Student: The target is the flagellar assembly protein FliW from Gemmatimonas sp.: MNSIAMDAVSAHAVPDDVAIDVQFPMPLWGIPHARTYALRPASREGVWWLQSHEEPVTTFVLADPFVVEPSYAIDLGEKEKASLRATSADDVIALVILTLPAGPVQPVTGNFRAPVVINLRAGLGLQVVNRDESQHLTRPVSLGAYPLRHDGMAAPATDG
The starting design is a 64-residue minibinder: MSASQNRPGTRETVVAFLADYLPDPGDRPSERDIRQIAKRYIMSEERIREIVREYIEEQERAAR

The predicted pose of the binder on its target:
């Protein structure tokens, strides 16, 4: 049973490191030299890590705005759809970039005005301006509102 | 502006994130979270695990 030690510790605990590669035909705002990112799920459902492949490494936390605002919607123009290789809203997801606290009294906030829209199948992303003018650039977000994945405390990770 | 670039953190800044990310006693981050937090704050994974462990212990003690 060569898998006892390996399976108990390794095979089922390791694999949450699957990344989806996402290319940005236009760079994210403020990061003009990074075009390729790895998107990985966080332990909270609807929360993602987005990390640039290019140096200097940039790491974002993204959150699904629908979880905290079920009426959240985006309206893509034809150029944006073409850039994403999307034919309908069903081809994409929208995620908001979070600004993490720099001190103990600062809240987590999200940019609900300029979400990152991703076609996961095509591996393409684009930051767009939401046409809903009521959406704000800095909106408080509680990450605790996102469900914690059932299996977040799985067996110890193995090498790799 | 590189406001989104990874920046060196401190225990205090990591704890501020954890307070929002793990608000309930018993909440735990995944190992992926640990690696990404370490990257985001330019700290070793070992140091992040230490901060997380201490944070969780304090939250559990406070909940009793």
């Amino acid at each position: 049973m060569n898998s006892i030690a390996m399976d108990a510790v390794s095979a089922h605990a390791v694999p949450d490191d699957v990344a989806i590669d996402v290319q940005f035909p236009m760079p994210l705002w403020g990061i003009p030299h990074a075009r390729t990112y790895a998107l990985r799920p966080a332990s909270r459902e609807g929360v993602w890590w987005l990390q640039s492949h290019e140096e200097p490494v940039t790491t974002f936390v993204l959150a699904d705005p629908f979880v905290v605002e079920p009426s959240y919607a985006i309206d893509l123009g034809e150029k944006e759809k073409a850039s994403l290789r999307a034919t309908s809203a069903d081809d994409v997801i929208a995620l908001v970039i979070l600004t993490l606290p720099a001190g103990p009294v600062q809240p987590v906030t999200g940019n609900f005005r300029a979400p990152v829209v991703i076609n996961l199948r095509a591996g393409l992303g684009l930051q767009v301006v939401n046409r809903d003018e009521s959406q704000h650039l800095t909106r408080p977000v509680s990450l605790g509102a996102y469900p914690l994945r059932h299996d977040g405390m799985a067996a110890p990770a193995t090498d790799g | 502006m590189s406001a989104s670039q990874n920046r060196p953190g401190t225990r205090e800044t990591v704890v501020a994130f954890l307070a929002d990310y793990l608000p309930d006693p018993g909440d735990r981050p995944s190992e992926r979270d640990i690696r990404q937090i370490a990257k985001r704050y330019i700290m070793s994974e070992e140091r992040i695990r230490e901060i997380v462990r201490e944070y969780i212990e304090e939250q559990e003690r406070a909940a009793r």
How does it sit?

Tutor: Its first helix lays A16, F17, D20 and Y21 against target loops around L100, P104, L143 and R44. Its second helix meets target W49 through D33, Q36 and I37, and its opening loop follows the target strand around T59. Every structure and outcome here is a computed prediction, untested by experiment.

Student: The first candidate has S4->G and Y21->F. S4 rests on target F60; Y21 hydrogen-bonds to target S43 and lies against R44 and L143. Is binding up, down or flat?

Tutor: Up, by prediction, so this becomes the incumbent, the design later substitutions build on. G4 pairs its backbone with target T59. F21 loses the S43 bonds but keeps target R44 and L143 and adds A42. Either a more flexible loop or a less polar ring could be responsible.

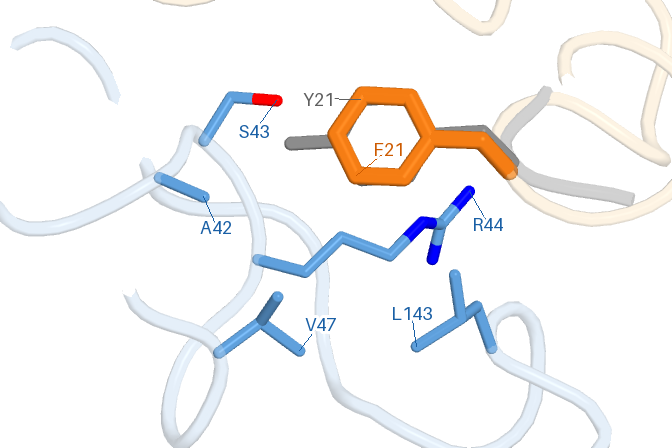
Y21->F near target A42, R44 and L143, with the old side chain gray, the new one orange and target residues blue. Here and below, any dashes link polar atoms that lie close in one sampled model; the text follows the consensus of the predictions, so the two can differ.

Student: D20 bonds to the backbone of target L143 and G144, while Q36 touches target W49 and Q51. After D20->P and Q36->A, does the binder hold more or less avidly?

Tutor: Far less avidly, the model suggests, and no reliable pose emerges. Proline lacks a backbone NH and distorts helices, making it a suspect, though both changed together.

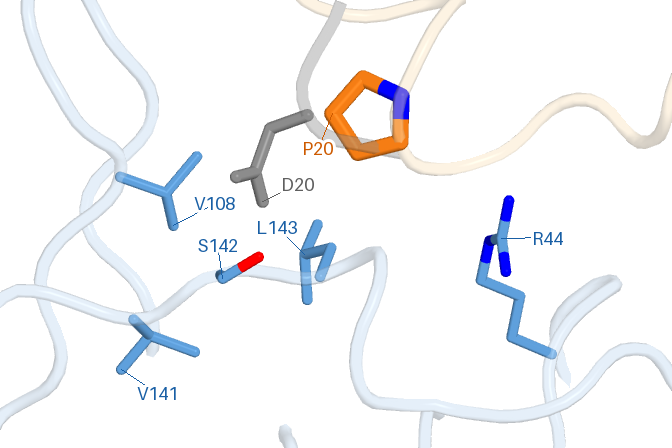
D20->P near target V108, S142 and L143.

Student: Would R32->K with I37->F help or hurt? R32 bonds to the backbone of target D16 and P41, and I37 leans on target W49.

Tutor: Hurt badly, as modelled. K32 touches target D16 and D17 without those bonds, F37 stays on W49, and binder D20 loses its bond to target G144. Lysine may not replace arginine's branched hydrogen bonding, or the ring may crowd the site.

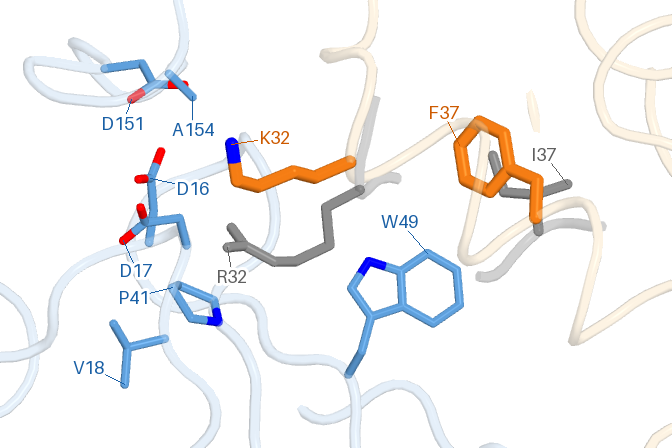
R32->K and I37->F near target D16, D17, P41 and W49.

Student: M1 has no steady contact, and D33 hydrogen-bonds to target S43 and W49. Up, down or flat for M1->F with D33->T?

Tutor: Sharply down in prediction, with no trustworthy placement. Threonine may be too short to bridge those partners, but its effect isn't isolated.

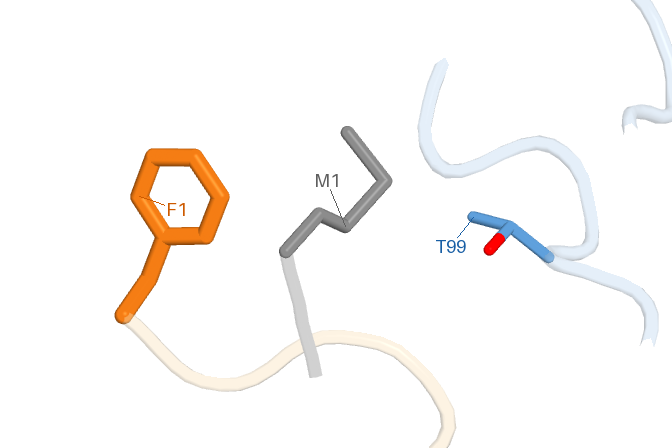
M1->F near target T99, laid onto the earlier design's pose.

Student: F17 nestles against target W49, L100 and P101, and R35 forms a salt bridge with target D16. Is binding more or less avid after F17->W and R35->I?

Tutor: Much less avid, by prediction, and the pose is uncertain. An oversized ring or the removed charge could account for it.

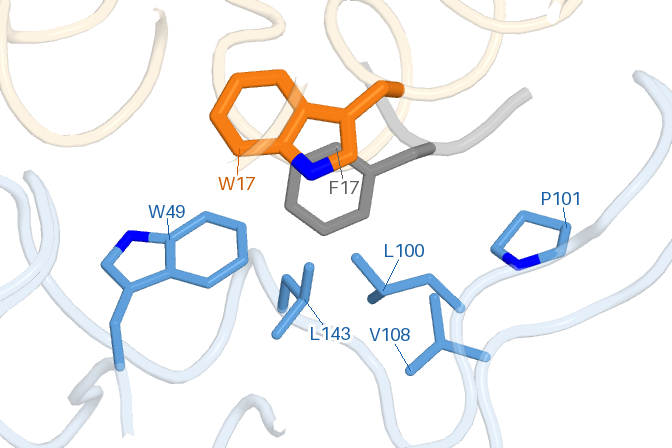
F17->W among target W49, L100, P101 and L143.

Student: Q5 only grazes target I31 and T58; Q36 lies on target W49 and bonds to Q51. Would Q5->A with Q36->A help or hurt?

Tutor: Help, the model says, and both enter the incumbent. A5 settles on target F60, A36 keeps W49, and binder Y41 reaches target L100, although two bonds to T59 disappear. Small nonpolar groups plausibly suit these aromatic surfaces.

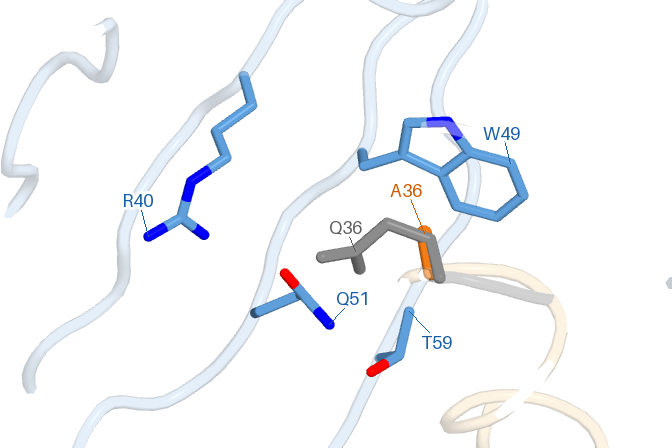
Q36->A beside target W49 and Q51.

Student: Now F17 touches target L100, P101 and L143, while R32 meets target R40 and P41. Up, down or flat with F17->L and R32->Y?

Tutor: Down, as computed. L17 no longer reaches target L143, and Y32 trades the P41 bond for one to Q51 while touching W49. Leucine may underfill the hydrophobic patch, though tyrosine could share the blame.

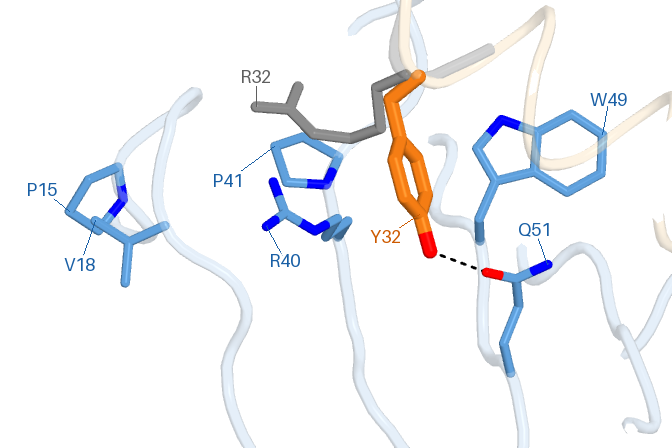
R32->Y near target R40, P41, W49 and Q51.

Student: R32 bonds to target P41, and D33 to target S43 and W49. More or less avid after R32->F and D33->Y?

Tutor: Far less avid, the prediction suggests, with no dependable pose. Bulky rings probably fit poorly where charged groups supplied hydrogen bonds.

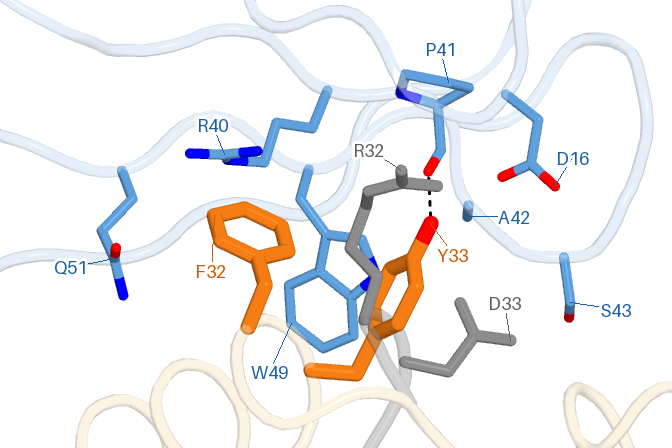
R32->F and D33->Y near target P41, S43 and W49.

Student: P29 and S30 merely brush target S43. Would P29->S with S30->K help or hurt?

Tutor: Hurt greatly, by prediction; the binder can't be placed with confidence. Such faint contacts don't explain that. The loop may help position the second helix.

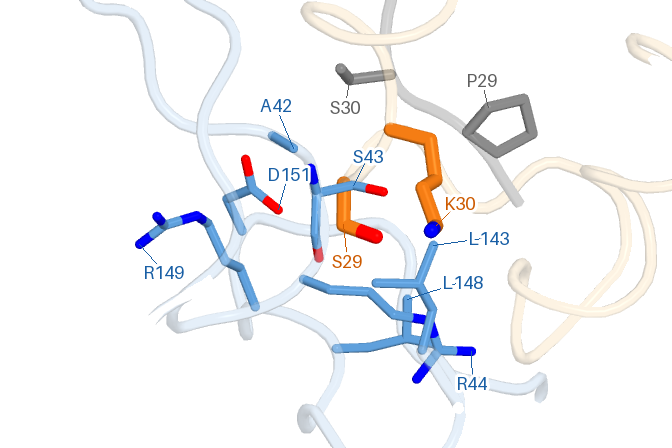
P29->S and S30->K near target S43 and R44, laid onto the earlier design's pose.

Student: A5 sits on target F60, and F21 among target A42, R44 and L143. Up, down or flat for A5->M with F21->A?

Tutor: Steeply down in the model, without a credible pose. Removing the ring probably leaves a hydrophobic gap, though methionine may contribute.

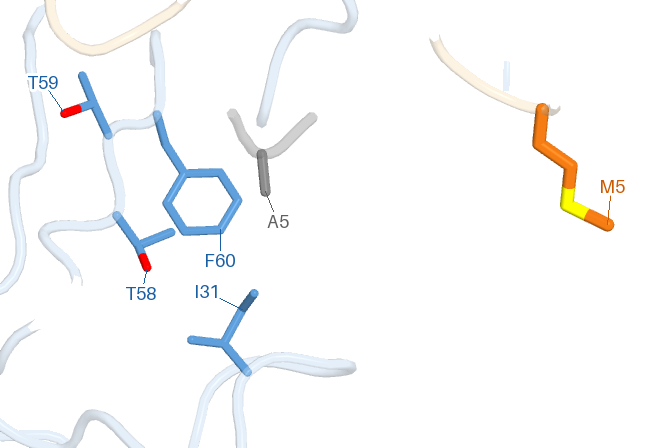
A5->M near target I31 and F60, laid onto the earlier design's pose.

Student: N6 bonds to the backbone of target V57 and T59; A16 touches target P101 and P104. More or less avid after N6->S and A16->L?

Tutor: Apparently neither; predicted binding looks unchanged, so the incumbent stays. S6 bonds to target T59 but not V57, and L16 adds G103. Gains and losses may cancel.

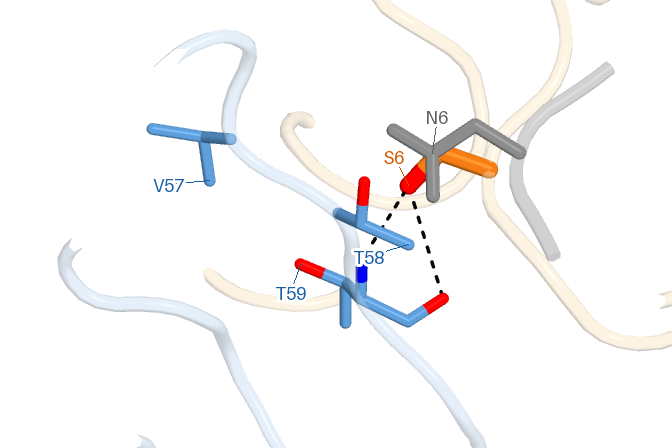
N6->S beside target V57, T58 and T59.

Student: Binder K39 skims target Q51, V57 and T59, and binder R40 rests on target T59 and L100. Would K39->N with R40->H help or hurt?

Tutor: Help, as predicted, and both join the incumbent. N39 contacts target V57 and hydrogen-bonds to T59, while H40 bonds to the T59 backbone and keeps L100. Binder Y41 gains a bond to the backbone of target P101. Shorter polar side chains seem to fit this strand, though neither earns separate credit.

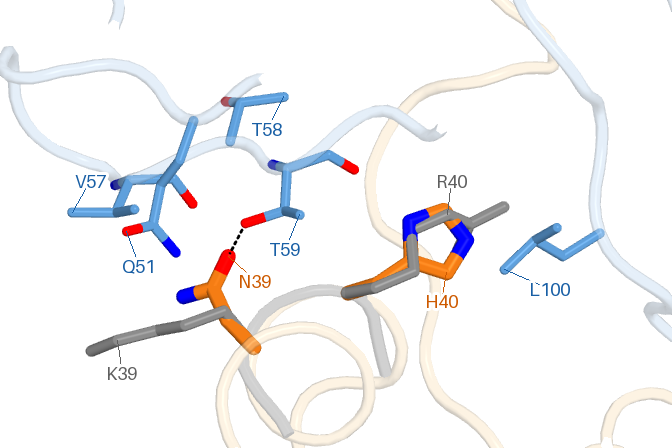
K39->N and R40->H near target V57, T59 and L100.

Student: D20 holds the backbone of target L143 and G144, and H40 that of target T59. Up, down or flat for D20->P with H40->K?

Tutor: Far down, by prediction. K40 preserves the T59 bond, but P20 loses both of its position's bonds, and binder P23 leaves target G144. Both candidates with this proline fare badly, suggesting that backbone geometry matters here.

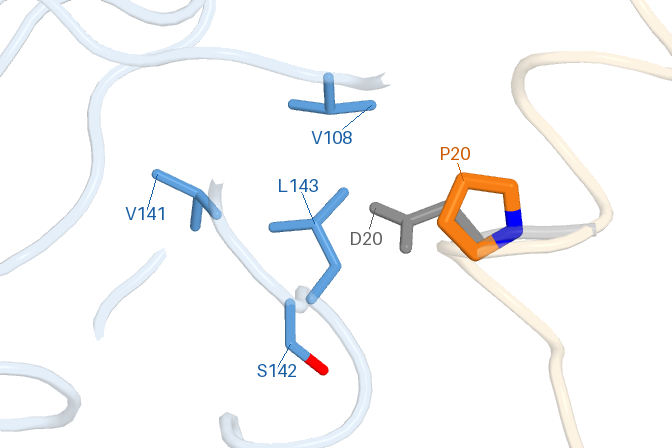
D20->P beside target V108, S142 and L143.

Student: S2 hardly meets target W29 and G30, and P29 grazes target S43 and G152. More or less avid after S2->P and P29->A?

Tutor: Neither, it seems; modelled binding is similar and neither is kept. P2 rests on target G30 and I31, while A29 still brushes S43. Proline therefore looks dispensable at 29, so the earlier loop result may reflect S30->K or serine specifically.

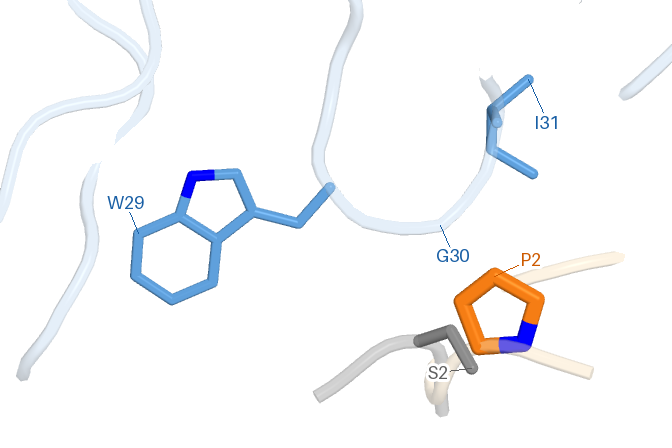
S2->P near target W29, G30 and I31.

Student: R7 touches target A102, and D33 bridges target S43 and W49. Would R7->K with D33->E help or hurt?

Tutor: Neither, really, in prediction, and the incumbent stands. K7 adds a bond to the backbone of target L100. E33 keeps the bridge and touches target A42. Given the threonine and tyrosine candidates, the carboxylate appears to be what counts.

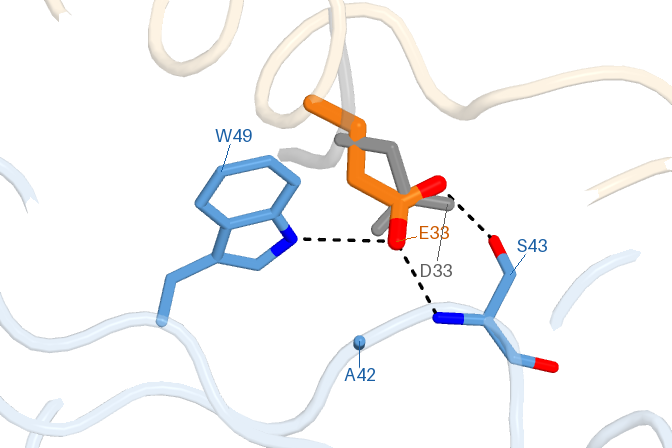
D33->E beside target A42, S43 and W49.

Student: And D20->S with D33->E? Besides its bonds, D20 lies against target V108, S142 and L143; D33 holds target S43 and W49. Up, down or flat?

Tutor: Flat, as computed, so neither carries forward. S20 loses that packing but retains the bonds to target L143 and G144, and E33 again keeps its bridge. Position 20 apparently needs those bonds more than a charge.

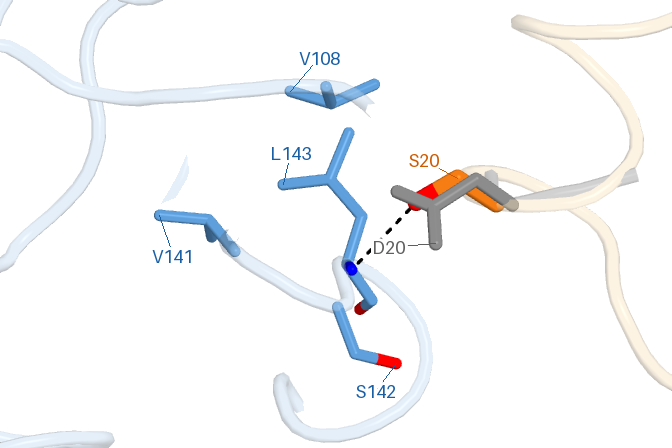
D20->S near target V108, S142 and L143.

Student: L22 scarcely reaches target R44; H40 engages target T59 and L100. More or less avid after L22->N and H40->W?

Tutor: Much less avid, the model suggests. N22 remains peripheral, and W40 keeps both partners and adds target F60, but binder R7, F21 and N39 lose target A102, A42 and V57, respectively. Tryptophan may shift the binder, or losing leucine may loosen its fold.

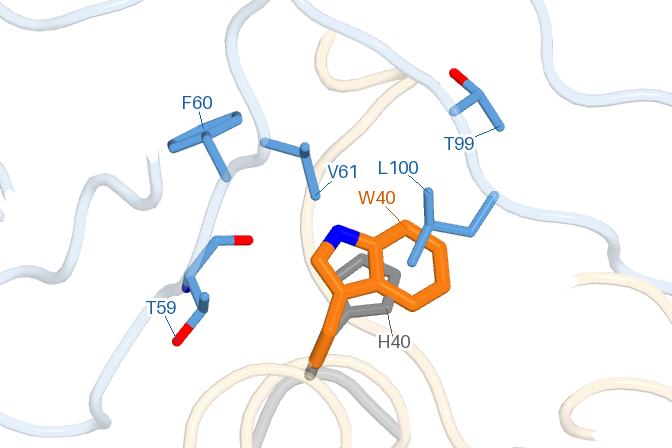
H40->W near target T59, F60 and L100.

Student: Would L22->Y with R32->G help or hurt? L22 grazes target R44, while R32 bonds to the backbone of target D16 and P41 and pairs with D16's charge.

Tutor: Hurt, by prediction. Y22 makes only glancing contact, and G32 loses arginine's bonds, just brushing target W49. That loss, or glycine's tendency to weaken helices, is a plausible cause, though tyrosine isn't cleared.

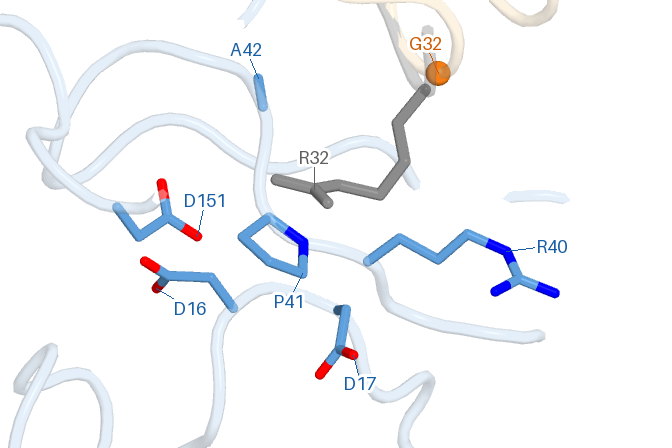
R32->G near target D16, R40 and P41.

Student: Which design comes out best overall?

Tutor: The one carrying S4->G, Q5->A, Y21->F, Q36->A, K39->N and R40->H. It is predicted to bind far better than the start, with a confidently modelled interface: MSAGANRPGTRETVVAFLADFLPDPGDRPSERDIRAIANHYIMSEERIREIVREYIEEQERAAR

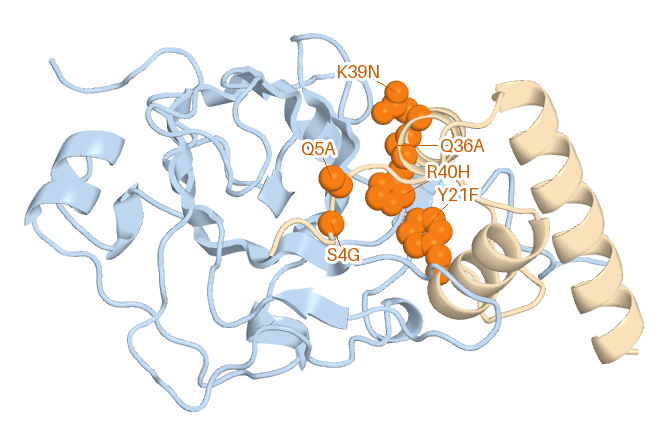
The final complex, with the target pale blue, the binder pale orange and side chains that differ from the start as orange spheres.

Student: So what does FliW want from a binder?

Tutor: Since substitutions came in pairs, single-position preferences are inferences. On the first helix, the predictions favor phenylalanine at 17 and 21, covering target L100, P101, L143 and A42, and aspartate or serine at 20, bonding to the target's L143 and G144 backbone.

On the second helix, they favor arginine at 32 for target D16 and P41, a carboxylate at 33 for target S43 and W49, and aliphatic A36 and I37 against that tryptophan. Along the target strand from V57 to F60, they prefer small residues at 4 and 5 and compact hydrogen-bonding ones at 39 and 40.

They argue against proline at 20, resizing the ring at 17, removing it at 21, replacing R32 or losing the acid at 33. Tryptophan at 40 and changes to binder L22 or S30 also warrant caution, even though those last two hardly touch the target.